# A minibinder for the Paracoccus phage gp6-like head-tail connector protein

The binder covered the C-terminal strand of the phage gp6-like head-tail connector protein from Paracoccus, along with the loop leading into that strand and a neighbouring surface rich in arginine. All structures and changes in binding described here were predicted by computer, and none was measured in an experiment.

Target sequence: MSWVLVTPPAGQLIELNEAKQQCRVDGDDENPVLQRAIDAAMSWLDGYRGVLGRCILTQSWRRTIHGGAGTVRFPFPDVSSISAEFADEAGGDATYVVRDTDRIEFRSVQGRPVNVTITAGFGNVSDVPPAIKQAALMLVDFYYNNRGGVSDGRGVPPEVDAMISPFRVWRV

Starting binder, 82 residues: SERLPVEIQGRPVTVRFDDEDNEFVITLGGSILFLNARPSPERMRAIVRFWLRALFGAVTDEEVDALLELARRALEAHRARQ

This is the structural model for those sequences.
Amino acid sequence: MSWVLVTPPAGQLIELNEAKQQCRVDGDDENPVLQRAIDAAMSWLDGYRGVLGRCILTQSWRRTIHGGAGTVRFPFPDVSSISAEFADEAGGDATYVVRDTDRIEFRSVQGRPVNVTITAGFGNVSDVPPAIKQAALMLVDFYYNNRGGVSDGRGVPPEVDAMISPFRVWRV
Amino acid sequence: SERLPVEIQGRPVTVRFDDEDNEFVITLGGSILFLNARPSPERMRAIVRFWLRALFGAVTDEEVDALLELARRALEAHRARQ
């Protein structure tokens, strides 16, 4: 079972005006194109399935645990809140204890499925490491300049990989 | 040496074993590697080398071996508590 995004970030890491400055765009005519480039950059980078493999802005992810599992490890650092609710029609809160700062241990679930929801992220925009924000801006510029689907055959600029590497969560 | 490093190239390292997913959870500074424990030792070595190269650009065999030894000890410590 994998984690699913259930509450996206409330705001944006990259605002349109910042994207315009990065891409050297004047005026508002290209706002939809720039927003799509922002969305592509964040989709590539953020969350469980992104290359960074962690939450940038605070957001919530859910995993359904079946069949009497004893523990569930957090897939991200920077977890700020957790909930566990039975996923069957009877519902209700499942009882758990947080262990070792990186997992929960269920008390008595008696084979009932449990929806575990975690909230994680660096926080708001000012809490995000500057290297991650700069990498996101470089990705916006990359996607903006390649909006017709044409690639130079290399893909994402290697500087992006170097900037995010110290923060990546690798799942192999 | 008798003591394994708590840092690699100046960044702190931690290793824990997660029994539920049969994985090592390895932190190095701000980066995390979830490394499954089922692959062969040579495959695990290749994965660790790749990861350390991605972080630092260059890595020595001694650094790779030190991290693998920390992982082995974390697994042994986990099994001793069972």
């Amino acid at each position: 079972m994998s984690w699913v995004l259930v509450t996206p970030p409330a705001g944006q890491l990259i605002e349109l005006n910042e994207a315009k400055q990065q891409c050297r765009v004047d005026g508002d005519d290209e706002n939809p194109v720039l927003q799509r480039a922002i969305d592509a950059a964040m989709s590539w980078l953020d969350g469980y399935r992104g290359v960074l493999g962690r939450c940038i802005l605070t957001q919530s992810w859910r995993r359904t645990i079946h069949g009497g599992a004893g523990t569930v490890r957090f897939p991200f650092p920077d977890v700020s809140s957790i909930s566990a609710e039975f996923a069957d029609e009877a519902g209700g809160d499942a009882t758990y204890v947080v262990r070792d700062t990186d997992r929960i241990e269920f008390r008595s679930v008696q084979g009932r499925p449990v929806n575990v929801t975690i909230t994680a992220g660096f926080g708001n925009v000012s809490d995000v490491p500057p290297a991650i924000k700069q990498a996101a801006l470089m990705l916006v510029d990359f996607y903006y300049n390649n909006r017709g689907g044409v690639s130079d055959g290399r893909g994402v600029p290697p500087e992006v990989d170097a900037m995010i590497s110290p923060f990546r969560v690798w799942r192999v | 040496s008798e003591r394994l490093p708590v840092e690699i190239q100046g960044r702190p390292v931690t290793v824990r074993f997660d029994d539920e997913d049969n994985e090592f959870v390895i932190t190095l500074g701000g980066s995390i590697l979830f490394l499954n424990a089922r692959p062969s030792p040579e495959r695990m070595r290749a994965i660790v080398r790749f990861w350390l190269r991605a972080l630092f650009g260059a890595v020595t065999d001694e650094e790779v071996d030190a991290l693998l030894e920390l992982a082995r000890r974390a697994l042994e410590a986990h099994r001793a508590r069972q």

In the starting design, the binder's fourth strand paired with the target's backbone from Pro166 to Val172. Its first helix lay against target Ser165, Trp170 and Val172, and several of its acidic residues formed salt bridges with target Arg73. Each variant was made from the running best and compared with it.

## The paired strand and its acidic flank

The first variant changed binder serine 31 to aspartate and phenylalanine 34 to glutamate. Ser31 had hydrogen-bonded to target Pro166 and Arg168, while Phe34 had paired with the target strand and rested its ring on Arg73, Val169 and Arg171. Predicted binding was greatly reduced, and the binder could not be placed reliably. Burying new charges along the paired strand may have been costly, though the two effects could not be separated.

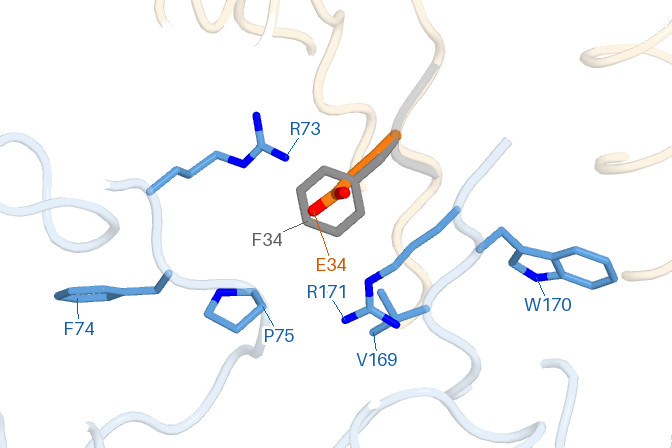
Phenylalanine 34 to glutamate, laid onto the earlier design's pose, with the old side chain gray, the new one orange and target residues, including Arg73, Val169 and Arg171, blue. Dashes in these pictures mark polar contacts in a single prediction; the text counts only contacts that most of the models share.

Binder aspartate 18 to glutamate was then combined with isoleucine 32 to glutamine. Asp18 had formed a salt bridge with target Arg73, and Ile32 had touched Pro77 and Val169 while its backbone bonded to Arg168 and Trp170. The pair sharply reduced predicted binding and left no dependable model of the complex. A longer acid, a polar group in a nonpolar site, or their combination could have been responsible.

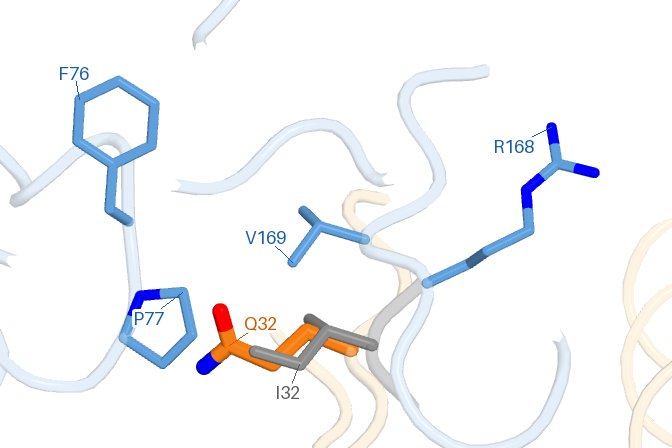
Isoleucine 32 to glutamine, near target Phe76, Pro77 and Val169.

Another variant altered the same salt-bridging and strand-pairing residues, taking aspartate 18 to glutamate and isoleucine 32 to proline. Again predicted binding was greatly reduced, with no clear placement. Proline lacks the amide hydrogen needed for strand pairing, which offered a likely explanation, although the substitution at position 18 may have contributed.

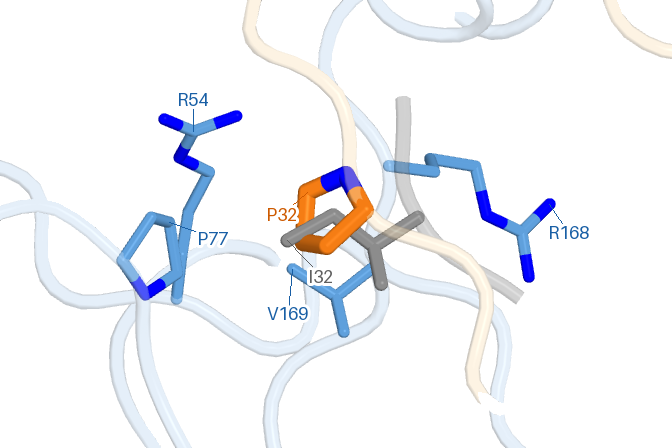
Isoleucine 32 to proline, with target Pro77, Arg168 and Val169.

Changing binder glutamate 23 to lysine reversed the charge of another partner of target Arg73. Predicted binding was reduced, so the starting design remained the running best. The variant's position on the target was uncertain, but a positive side chain would plausibly have been repelled by the arginine.

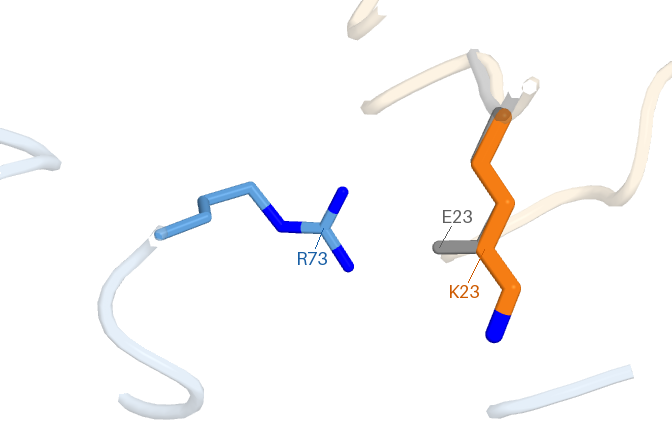
Glutamate 23 to lysine, laid onto the earlier design's pose beside target Arg73.

## The two ends of the paired strand

In the loop just before the binder's fourth strand, glycine 30 was changed to leucine. The glycine had offered only a backbone hydrogen bond to target Arg54. This substitution improved predicted binding and was carried forward. Leu30 kept the bond and added a contact with target Phe167. Covering that nonpolar ring probably outweighed the packing lost elsewhere, between binder Glu20 and target Thr71 and between binder Phe50 and target Trp170.

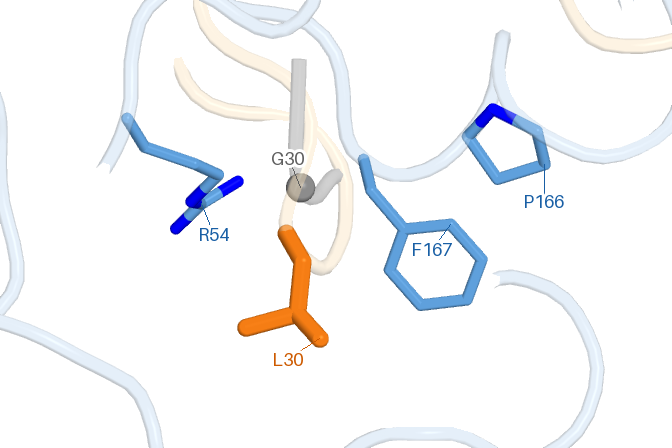
Glycine 30 to leucine, near target Arg54, Pro166 and Phe167.

Further along the strand, phenylalanine 34 to histidine replaced the binder ring that lay against target Arg73, Val169 and Arg171. Predicted binding was improved, and His34 joined the running best. It retained the backbone bonds to target Trp170 and Val172 but packed only against Arg171. Meanwhile, target Arg73 gained a salt bridge with binder Glu20 and lost one with Glu23. A smaller, more polar ring may have suited this arginine-lined site.

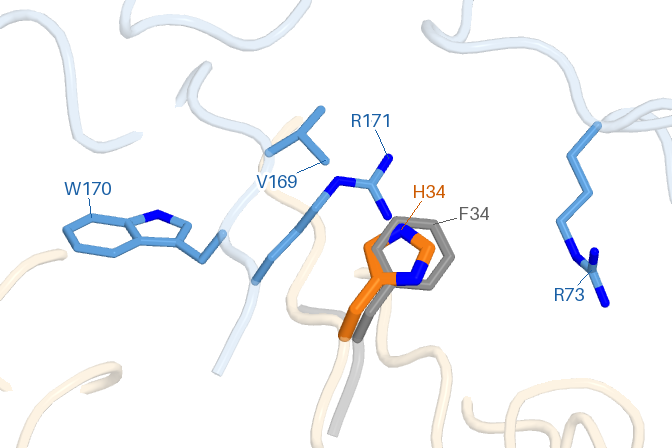
Phenylalanine 34 to histidine, among target Arg73, Val169, Trp170 and Arg171.

Three binder substitutions came together next: leucine 30 to methionine, leucine 33 to arginine and tryptophan 51 to glycine. Leu30 had touched target Phe167, Leu33 had lain against Trp170 and Val172, and Trp51 had reached Trp170 from the first helix. Predicted binding was strongly reduced, and no reliable arrangement emerged. Loss of the nonpolar cover around Trp170 was a plausible cause, and glycine may also have loosened the helix, but no substitution was tested alone.

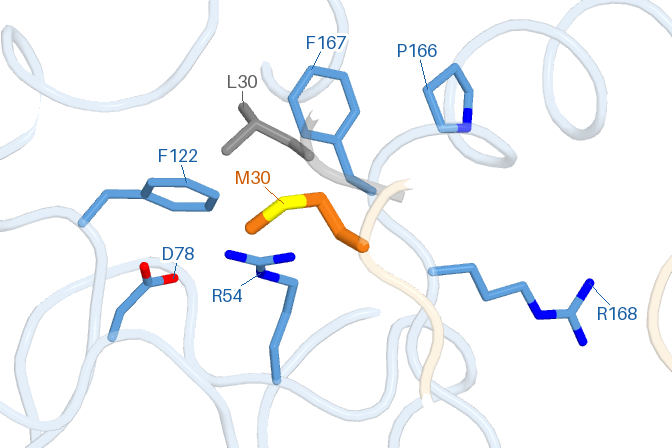
Leucine 30 to methionine, with target Arg54, Phe122 and Phe167.

## The charged patch

Binder Asp18, on the second strand, by now formed a salt bridge with target Arg103. When aspartate 18 was changed to isoleucine, predicted binding was reduced. Ile18 only grazed target Arg73 and Arg103, and binder Glu20 lost its bridges to Arg73 and Arg99, although Glu23 regained one to Arg73. The arginine cluster seemed to be poorly served by a side chain that could not offset its charge.

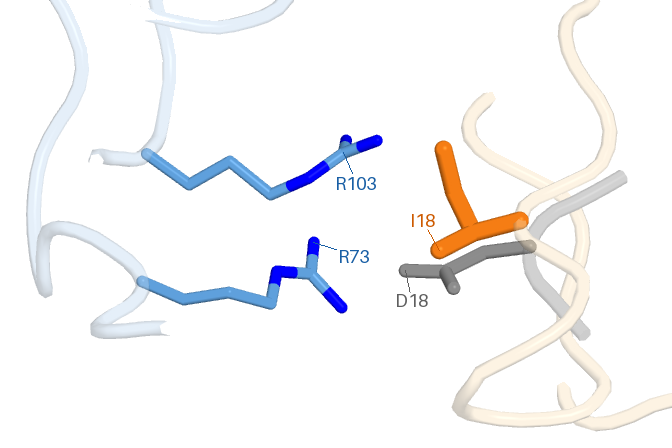
Aspartate 18 to isoleucine, beside target Arg73 and Arg103.

The next variant took binder arginine 16 to tryptophan and glutamate 20 to tryptophan. Arg16 had paired with target Asp102 while sitting near the like charge of Arg103, and Glu20 had bridged to Arg73, Arg99 and Arg103. Together the substitutions reduced predicted binding. Trp16 lay against target Asp100 and Asp102, and Trp20 against Thr71. Aromatic contact with these polar residues probably failed to repay the lost salt bridges.

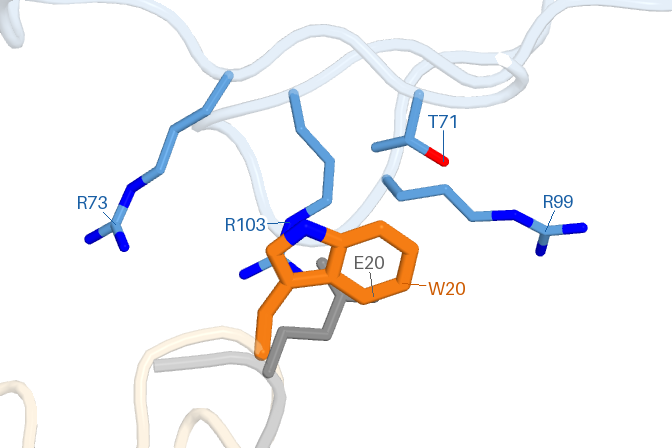
Glutamate 20 to tryptophan, near target Thr71, Arg73, Arg99 and Arg103.

## The helix and strand around target Trp170 and Pro166

Binder proline 39 to leucine was paired with tryptophan 51 to phenylalanine. Pro39, in a loop, had no lasting contact with the target, whereas Trp51 had leaned on Trp170. The result was improved predicted binding, and both substitutions were kept. Phe51 still met target Trp170, Leu39 just brushed Val172, and several contacts in the charged patch shifted. The smaller ring may have fitted more easily, but the contacts did not clearly explain the gain or assign it to either position.

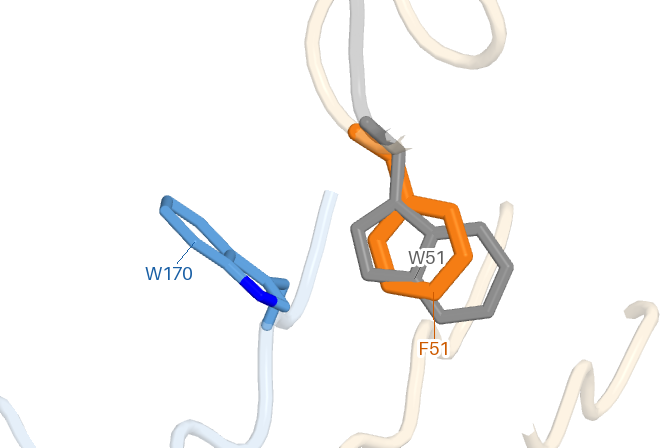
Tryptophan 51 to phenylalanine, beside target Trp170.

A further variant changed binder proline 12 to glutamate, serine 31 to alanine and histidine 78 to tryptophan. Only Ser31 had steadily touched the target, resting on Pro166 and hydrogen-bonding to Ser165, Pro166, Arg168 and Trp170. Predicted binding was improved, and all three entered the running best. Ala31 kept only the packing and backbone bond with target Pro166, while binder Leu30 gained a contact with target Phe122. Neither Glu12 nor Trp78 held any consistent contact. The serine hydroxyl thus appeared dispensable, though the gain could not be credited to alanine alone.

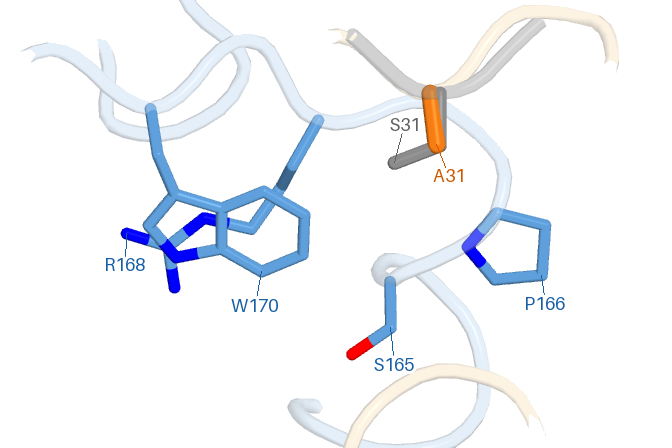
Serine 31 to alanine, with target Ser165, Pro166, Arg168 and Trp170.

Binder isoleucine 32 to glutamine was then tried by itself, at a site that still touched target Pro77 and Val169. Predicted binding was essentially unchanged, and Ile32 stayed. Gln32 lost the Pro77 contact but preserved the Val169 contact and the backbone pairing, which may have mattered more. The large drop seen earlier with this substitution therefore probably depended on the accompanying Glu18 or on the different surrounding sequence.

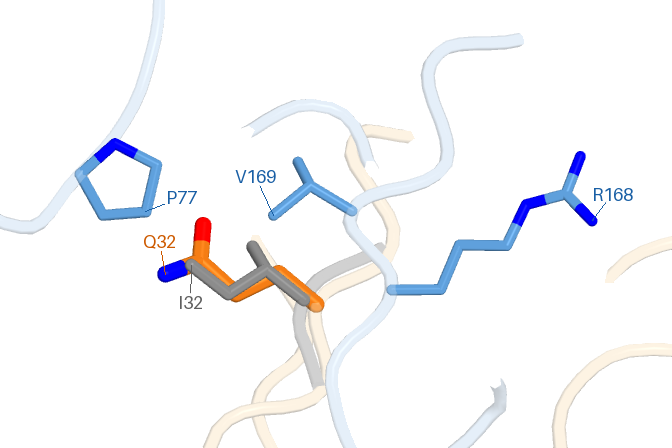
Isoleucine 32 to glutamine, beside target Pro77, Arg168 and Val169.

Phenylalanine 51 to tyrosine added a hydroxyl to the binder ring that rested on target Trp170. This reduced predicted binding. Tyr51 touched the same target residue, so the contacts gave no explanation. One possibility was that the hydroxyl sat in nonpolar surroundings without a hydrogen-bonding partner.

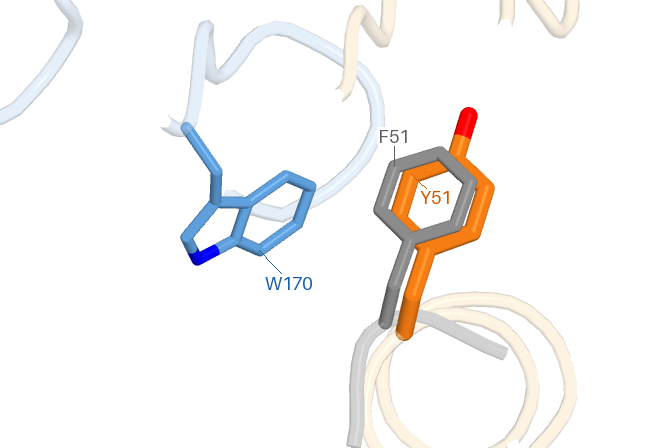
Phenylalanine 51 to tyrosine, next to target Trp170.

On the same binder helix, leucine 55 to isoleucine moved the branch point of a side chain lying against target Ser165 and Pro166. Predicted binding stayed about the same, and the running best kept leucine. Ile55 reached both residues too, suggesting that either shape could fill the space.

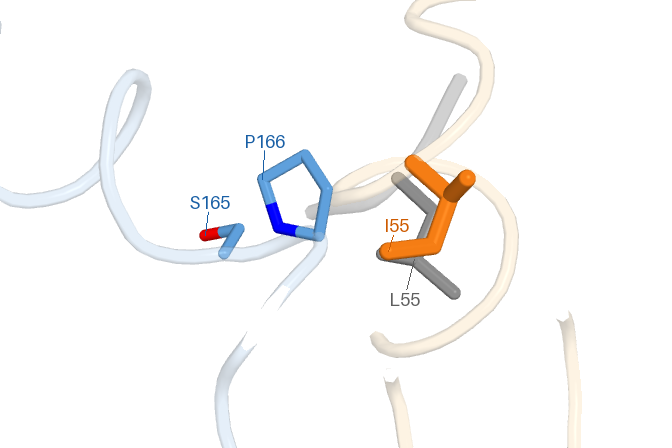
Leucine 55 to isoleucine, near target Ser165 and Pro166.

Binder leucine 30 to phenylalanine was combined with leucine 35 to valine. Leu30 had covered target Phe122 and Phe167 and bonded to Arg54 through its backbone, while Leu35 had only skimmed Val172. The variant left predicted binding effectively unchanged and was not carried forward. Phe30 kept those contacts and also leaned on Arg54, and Val35 remained marginal. Leucine may already have supplied most of the useful nonpolar contact at position 30.

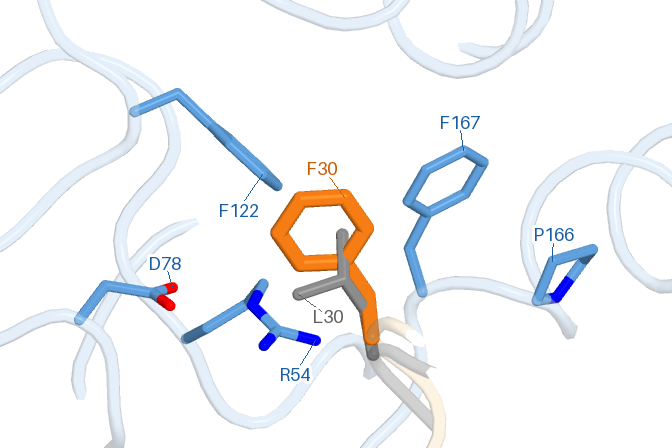
Leucine 30 to phenylalanine, among target Arg54, Phe122, Pro166 and Phe167.

## The whole interface

The best design overall: SERLPVEIQGREVTVRFDDEDNEFVITLGLAILHLNARLSPERMRAIVRFFLRALFGAVTDEEVDALLELARRALEAWRARQ

It differed from the start at Glu12, Leu30, Ala31, His34, Leu39, Phe51 and Trp78, and its predicted binding was greatly improved.

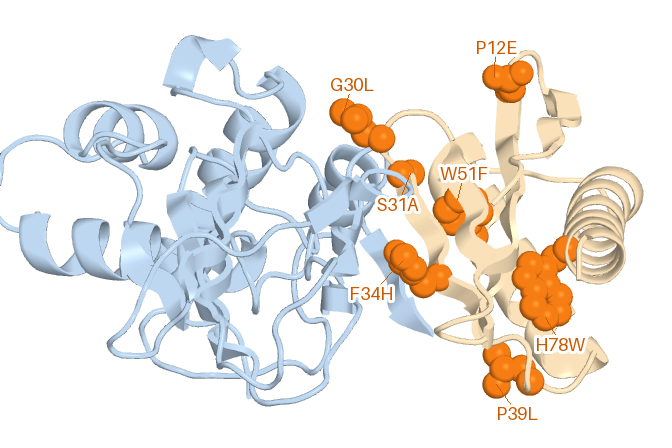
The final complex, with the target pale blue, the binder pale orange and side chains that differ from the start as orange spheres.

The predictions favored a binder that paired with the target's C-terminal backbone, in the final design through Ala31, Ile32, His34 and Asn36. A small side chain sufficed at binder position 31, position 32 accepted isoleucine or, in the final sequence, glutamine, and histidine was preferred to phenylalanine at 34. A bulky nonpolar residue at 30 covered target Phe122 and Phe167. Binder Leu33, Phe50, Phe51 and Ala54 gathered around target Trp170, with phenylalanine favored over tyrosine at 51, while leucine or isoleucine served at 55. Acids at binder positions 18, 20, 21 and 23 complemented target Arg73, Arg99 and Arg103.

The predictions disfavored replacing the acids at 18 and 23 with nonpolar and positive residues, respectively. Less certainly, because the substitutions came in combinations, they argued against tryptophans in the charged patch, acids or proline in the paired strand, and removal of the nonpolar side chains around target Trp170.